# Fitting a helical minibinder to UPF0234 protein CMO23_04870

A phenylalanine on a helix is the landmark of this site on CMO23_04870, a UPF0234 protein from Gammaproteobacteria. Nearby lie acidic side chains and a loop carrying another phenylalanine. The structures and binding effects described here are computed, not measured.

Target sequence: MPSFDIVSIIDKQELRNAIDQTNRELCTRFDLKGIDARVDNTDNDIVIVAEVEFQTRQILEILHSKLAKRKIDINCIEMGELSTNLAEARQKLVAKEGIDKELGRTLIKILKGSKLKIQIQMQDNQLRVSSKSRNVLQEAIQKIKDSKQKFPLQFENFRD

Starting minibinder, 72 residues: DRALLIRLRRALKKLKRNFEELVEEAGDDPEAIEAVKEEFEDYLREALEFYKGVSPALEALIEALLEYVESQ

Backbone model:
């Protein structure tokens, strides 16, 4: 039975490369030169460290620019806690990937509302869409594209 | 609070050094000096807006550096 998967994937090497480029710029920006500031990550967990809270906002703009240049949709970056101590400010971020349950339910609702003859299966972090007709699958893809979802989506694993 | 004032004062001192270095690099070129001033003034006005209403002491620190830059 023809099928495809709806996924949301981040290229980990490009994420790391964007962070490295951000850190290189911190040494040369007029507003950040000499500032005790950096961006660190462990997998998809990112932290911006600076001396004051205002600086974390400036560094985030640099990071967004580097991500965009490497074709990582900045909508996948979720803002976490901003915290401070005596020495520094820290802004947590998460690079979200995968289809969570809330997004999955939204996509299912859109596809069921289309009245297309499809089967939808929610898996751990993706949706599988099946139909007897490849043309129906292409219509399903177009329905999702037309819904203009905020988070980045890819359509993969086309099967017969 | 006091920790934020200490951190902000430190950050502004470093920013002032960066401003003075860029003005020195501009030399006697009035257009280059004005471009440097405009960049730092815009930055400091944005910082002032970010901290608006948080503390008169924080605002005063930023305003003092802004006035210094404007006077150069």
């Amino acid at each position: 039975m023809p099928s495809f998967d709806i996924v949301s994937i981040i290229d980990k090497q490009e994420l790391r490369n964007a962070i490295d480029q951000t850190n290189r710029e911190l040494c040369t920006r007029f507003d950040l030169k000499g500032i005790d500031a950096r961006v660190d990550n462990t997998d998809n967990d990112i932290v911006i460290v600076a001396e004051v809270e205002f600086q974390t906002r400036q560094i985030l703009e640099i990071l967004h620019s580097k991500l965009a240049k490497r074709k990582i949709d900045i909508n996948c970056i979720e803002m976490g806690e901003l915290s401070t101590n005596l020495a520094e400010a820290r802004q947590k971020l998460v690079a979200k990937e995968g289809i969570d349950k809330e997004l999955g339910r939204t996509l299912i609702k859109i596809l069921k509302g289309s009245k297309l003859k499809i089967q939808i299966q929610m898996q751990d972090n993706q949706l599988r869409v099946s139909s007897k007709s490849r043309n129906v699958l292409q219509e399903a893809i177009q329905k999702i594209k037309d819904s203009k979802q905020k988070f980045p989506l890819q359509f993969e694993n086309f099967r017969d | 609070d006091r920790a934020l004032l200490i951190r902000l004062r430190r950050a502004l001192k470093k920013l002032k050094r960066n401003f003075e270095e860029l003005v020195e690099e501009a030399g006697d070129d009035p257009e280059a000096i004005e471009a440097v001033k405009e960049e730092f003034e815009d930055y400091l006005r944005e910082a002032l807006e970010f901290y608006k209403g948080v503390s008169p002491a924080l605002e005063a620190l930023i305003e003092a550096l802004l006035e210094y830059v404007e006077s150069q």

The binder's first helix runs along target residues 30 to 35 and 51 to 53, while its second meets the target's Phe30 and Phe54. Every swap is made in the binder, and each variant is compared with the working design, the best so far.

## 1. Position 22

Swapping leucine 22 to valine is predicted to impair binding. In the first helix, Leu22 only grazes target Phe30, and valine makes no lasting contact. So small a loss explains little; valine's poor fit to helices may matter more.

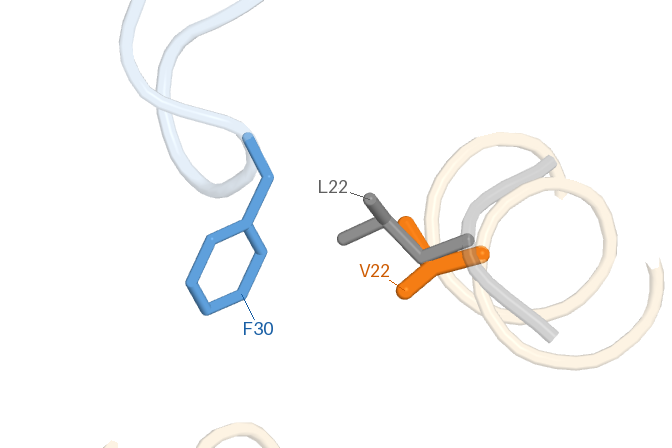
Leucine 22 to valine beside target Phe30, with the old side chain gray, the new one orange and target residues blue. These views use one predicted model apiece and draw its polar contacts as dashes; a bond that most other predictions lack is treated as absent in the text.

## 2. Position 18

With asparagine 18 changed to tryptophan, predicted affinity falls. Asn18 hydrogen bonds to the target backbone at Phe30 and Lys33. Tryptophan bonds to target Leu32 instead and lies against residues 32 to 34, while other first-helix contacts shift. The compact amide probably fits this loop better.

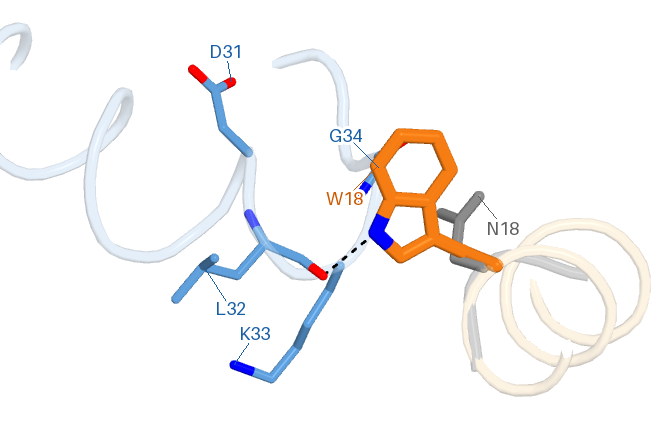
Asparagine 18 to tryptophan near target Asp31, Leu32, Lys33 and Gly34, with the old binder laid onto the new pose.

## 3. Positions 8 and 18

Leucine 8 to methionine, together with asparagine 18 to aspartate, comes out behind in the prediction. The pose changes: residue 8 leaves target Val52 for Asp31, and Asp18 finds no stable partner. Aspartate cannot donate hydrogen bonds as asparagine does, a plausible cause, though neither swap is tested alone.

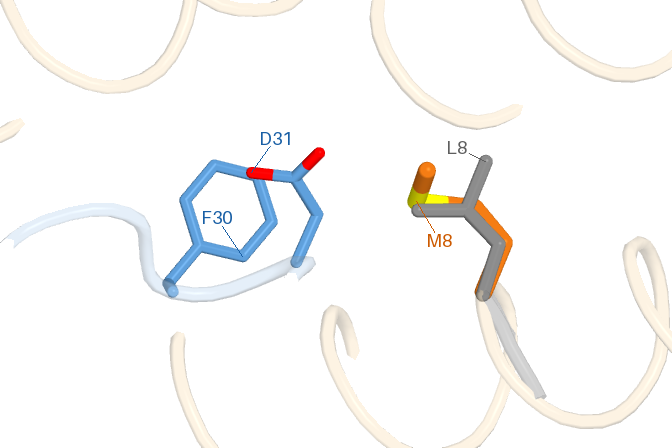
Leucine 8 to methionine near target Phe30 and Asp31, with the old binder laid onto the new pose.

## 4. Position 14

Changing lysine 14 to glutamate gives a far poorer predicted binder. Lys14 forms a salt bridge with target Glu51, hydrogen bonds to the backbone of Gly34 and rests on Ile35. The variant cannot be placed reliably, so its contacts are unknown, but repulsion from this acidic patch is a likely cause.

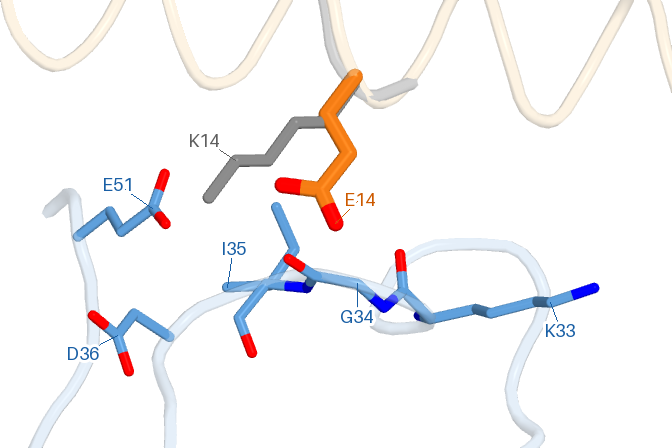
Lysine 14 to glutamate, laid onto the earlier pose, with target Lys33, Gly34, Ile35, Asp36 and Glu51.

## 5. Position 11

Alanine 11 to valine is predicted to improve binding. From the first helix, alanine scarcely reaches the target's Ile35, Glu51, Val52 and Gln55, whereas valine nestles against them all, apparently filling a small hollow. Binder Leu15 also gains contact with target Phe30. Val11 joins the working design.

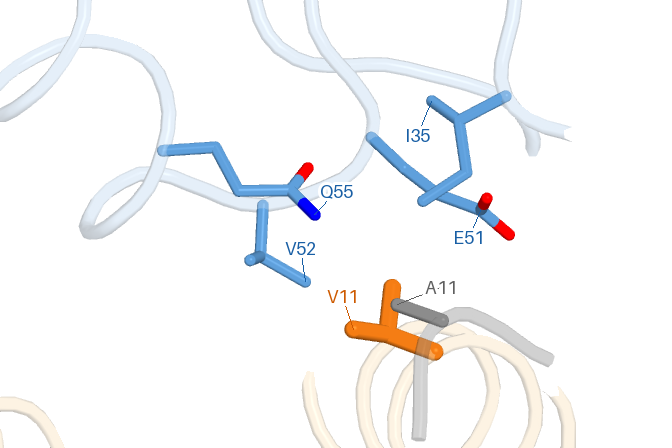
Alanine 11 to valine among target Ile35, Glu51, Val52 and Gln55.

## 6. Position 50

Trimming phenylalanine 50 to alanine is predicted to be harmful. This second-helix ring covers the target's Glu53, Phe54 and Arg57, while alanine reaches only Phe54. Less buried surface probably accounts for the loss.

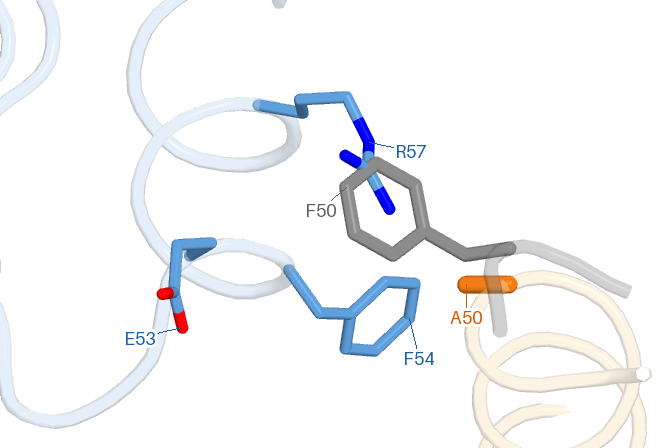
Phenylalanine 50 to alanine facing target Glu53, Phe54 and Arg57.

## 7. Positions 8 and 15

When leucine 8 to arginine is combined with leucine 15 to methionine, predicted affinity falls sharply. Arg8 presses closer to target Val52 and pairs with Glu53, while Met15 trades target Phe30 for Ile35 and keeps Asp31. Binder Val11, however, loses target Ile35 and Gln55. The longer side chains may disturb that packing, although blame cannot be assigned to either.

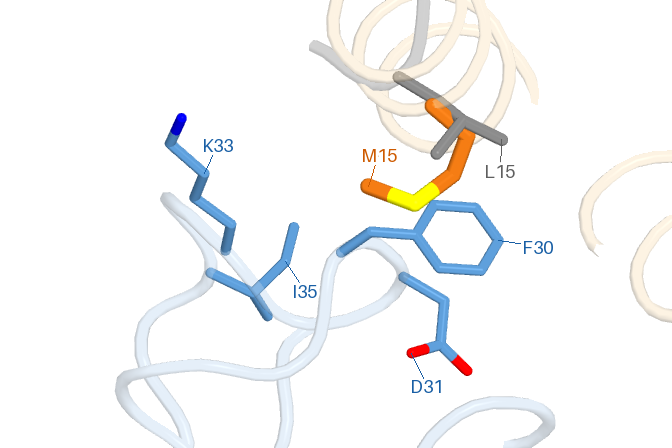
Leucine 15 to methionine near target Phe30, Asp31, Lys33 and Ile35.

## 8. Position 47

Alanine 47 to methionine yields a better predicted binder. Both residues touch target Phe54 from the second helix, and binder Leu15 loses target Phe30, so no new partner explains the gain. Methionine's flexible, nonpolar chain may cover the Phe54 ring more fully. The swap is carried forward.

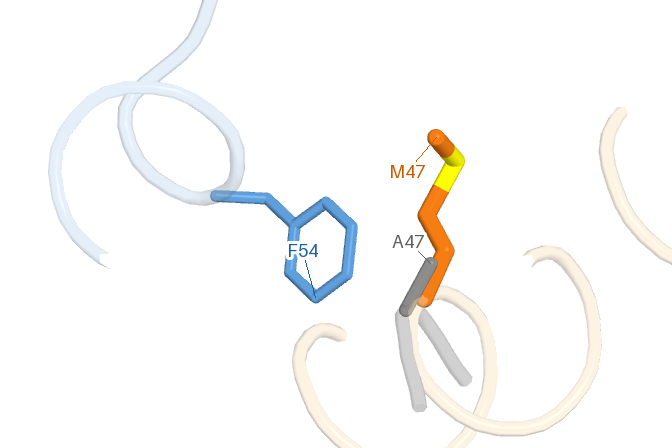
Alanine 47 to methionine against target Phe54.

## 9. Position 4

Leucine 4 to lysine leaves predicted affinity about level. Near the start of the first helix, this residue exchanges packing against target Val52 for a salt bridge with Glu53, which binder Arg7 also engages. Gain and loss seem to cancel, and Leu4 stays.

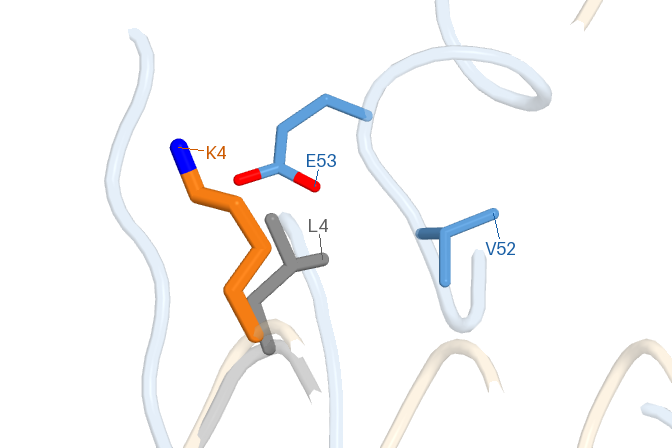
Leucine 4 to lysine near target Val52 and Glu53.

## 10. Position 40

Enlarging phenylalanine 40 to tryptophan is predicted to be harmless, but no help. Either ring lies against target Phe30 from the second helix, and the larger one reaches no new partner. Phe40 is retained.

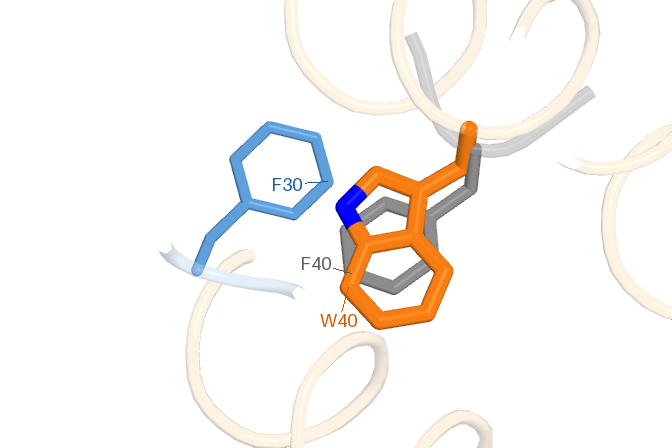
Phenylalanine 40 to tryptophan beside target Phe30.

## 11. Positions 39 and 43

Glutamate 39 to arginine, paired with tyrosine 43 to leucine, comes out ahead in the prediction. Residue 39 still touches target Phe30. Leu43 keeps contact with target Asp31 and Phe54, but gives up tyrosine's contact with Phe30 and its hydrogen bond to Asp31.

On the first helix, Arg7 and Lys14 gain salt bridges to target Glu53 and Asp36, respectively. A smaller residue 43 may let the binder settle differently, and added positive charge may suit this acidic site. Their separate effects are unknown, and both swaps enter the working design.

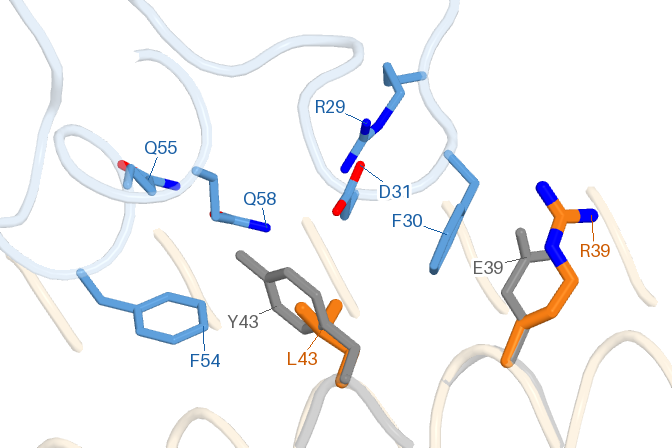
Tyrosine 43 to leucine and glutamate 39 to arginine, with target Arg29, Phe30, Asp31, Phe54, Gln55 and Gln58.

## 12. Positions 15 and 24

Leucine 15 to phenylalanine plus glutamate 24 to alanine is predicted to impair binding. Residue 15 still meets target Asp31, and residue 24 has no regular partner in either form. Binder Leu8 loses target Val52, and binder Lys14 loses its bridge to target Asp36. The ring may nudge the first helix, but the alanine could also contribute.

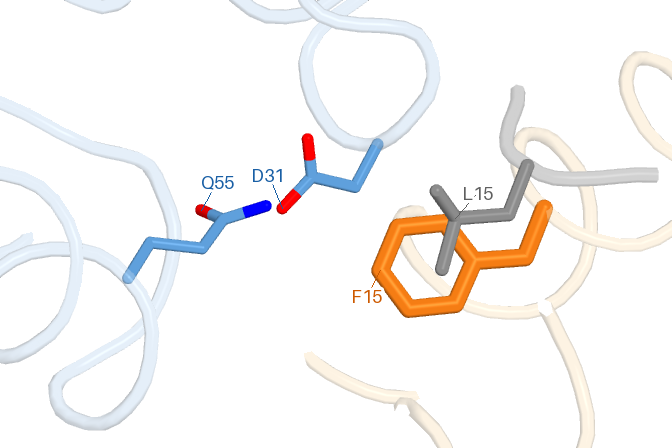
Leucine 15 to phenylalanine near target Asp31 and Gln55.

## 13. Position 22

Leucine 22 to glutamine makes little difference to predicted binding. Both merely brush target Phe30. Glutamine, like leucine, sits comfortably in helices, which supports the idea that valine's drawback is its branching near the backbone. Leu22 remains.

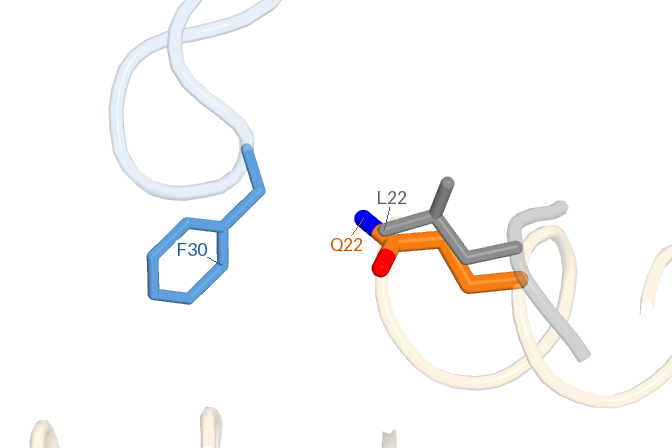
Leucine 22 to glutamine beside target Phe30.

## 14. Position 21

After glutamate 21 is changed to glutamine, predicted affinity holds steady. A salt bridge from the first helix to target Lys33 dwindles to a faint contact, suggesting that this charge pair contributes little. The working design keeps Glu21.

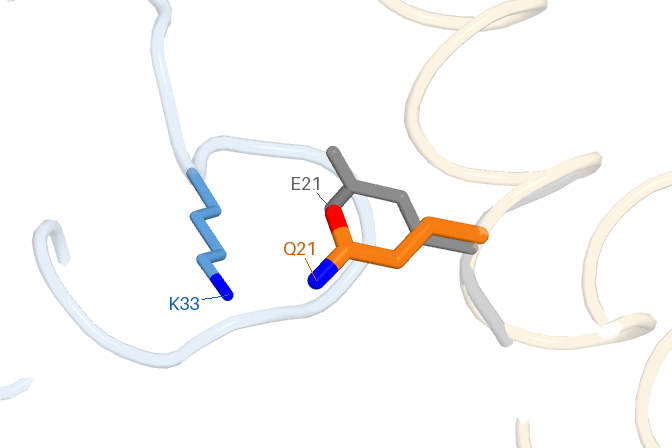
Glutamate 21 to glutamine near target Lys33.

## 15. Position 64

Alanine 64 to serine is predicted to be neutral. The position lies in the third helix, and neither side chain engages the target. The swap is not adopted.

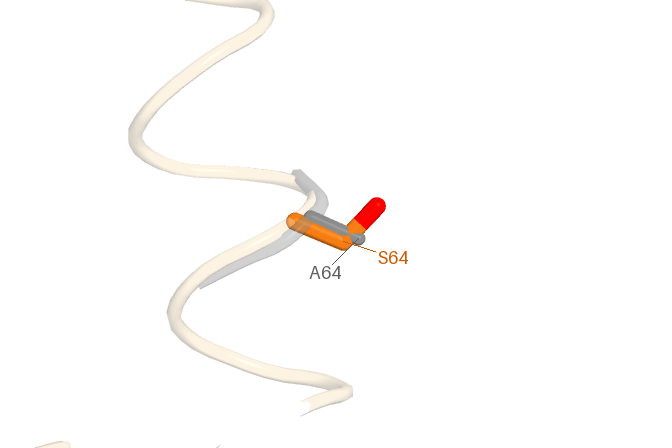
Alanine 64 to serine, with no target residue close enough to draw.

## 16. Position 46

Glutamate 46 to tyrosine comes out about even in the prediction. Both touch target Phe54 from the second helix, while binder Leu8 loses target Val52. An extra ring here appears to add little, so Glu46 stays.

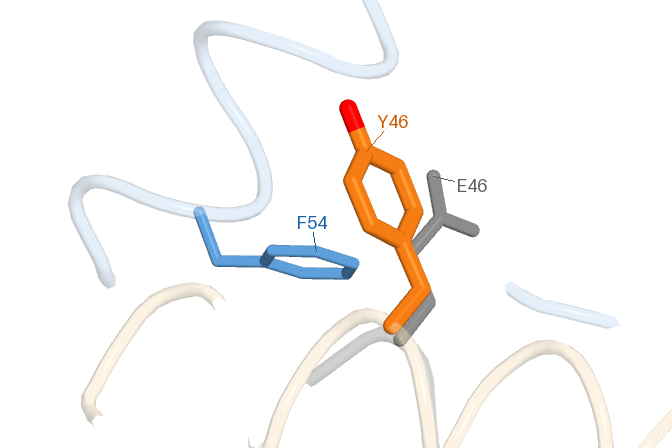
Glutamate 46 to tyrosine beside target Phe54.

## What this target wants from a binder

The best design carries Val11, Arg39, Leu43 and Met47. It is a far better predicted binder than the starting sequence, with a confidently modelled interface.

Final sequence: DRALLIRLRRVLKKLKRNFEELVEEAGDDPEAIEAVKERFEDLLREMLEFYKGVSPALEALIEALLEYVESQ

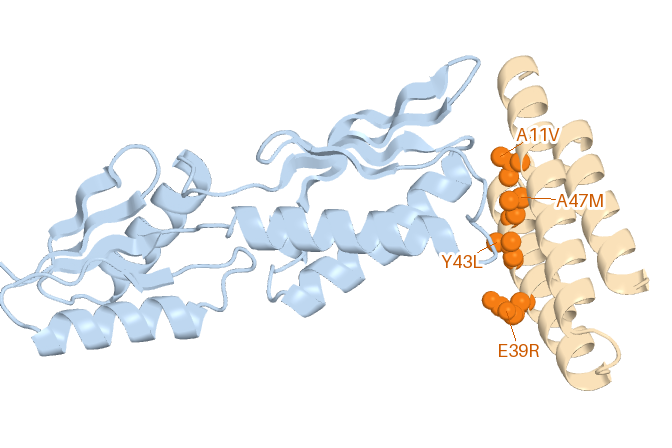
The final complex, with the target pale blue, the binder pale orange and the side chains that differ from the start as orange spheres.

Along the first helix, the predictions favor a positive Lys14 facing the target's Glu51 and Asp36, a compact hydrogen-bond donor at Asn18 for the loop backbone, and a modest nonpolar filler at Val11. Binder Arg7 and Arg10, never swapped, also pair with target acids.

Along the second helix, they favor nonpolar cover for target Phe54, notably from Met47 and the ring of Phe50. Leu43 is favored in combination with Arg39, the only setting in which it is tested.

The predictions argue against negative charge at binder position 14, bulk at 18, valine at 22 and trimming at 50. Replacing Leu8 or Leu15 also looks risky, although that evidence comes only from paired swaps.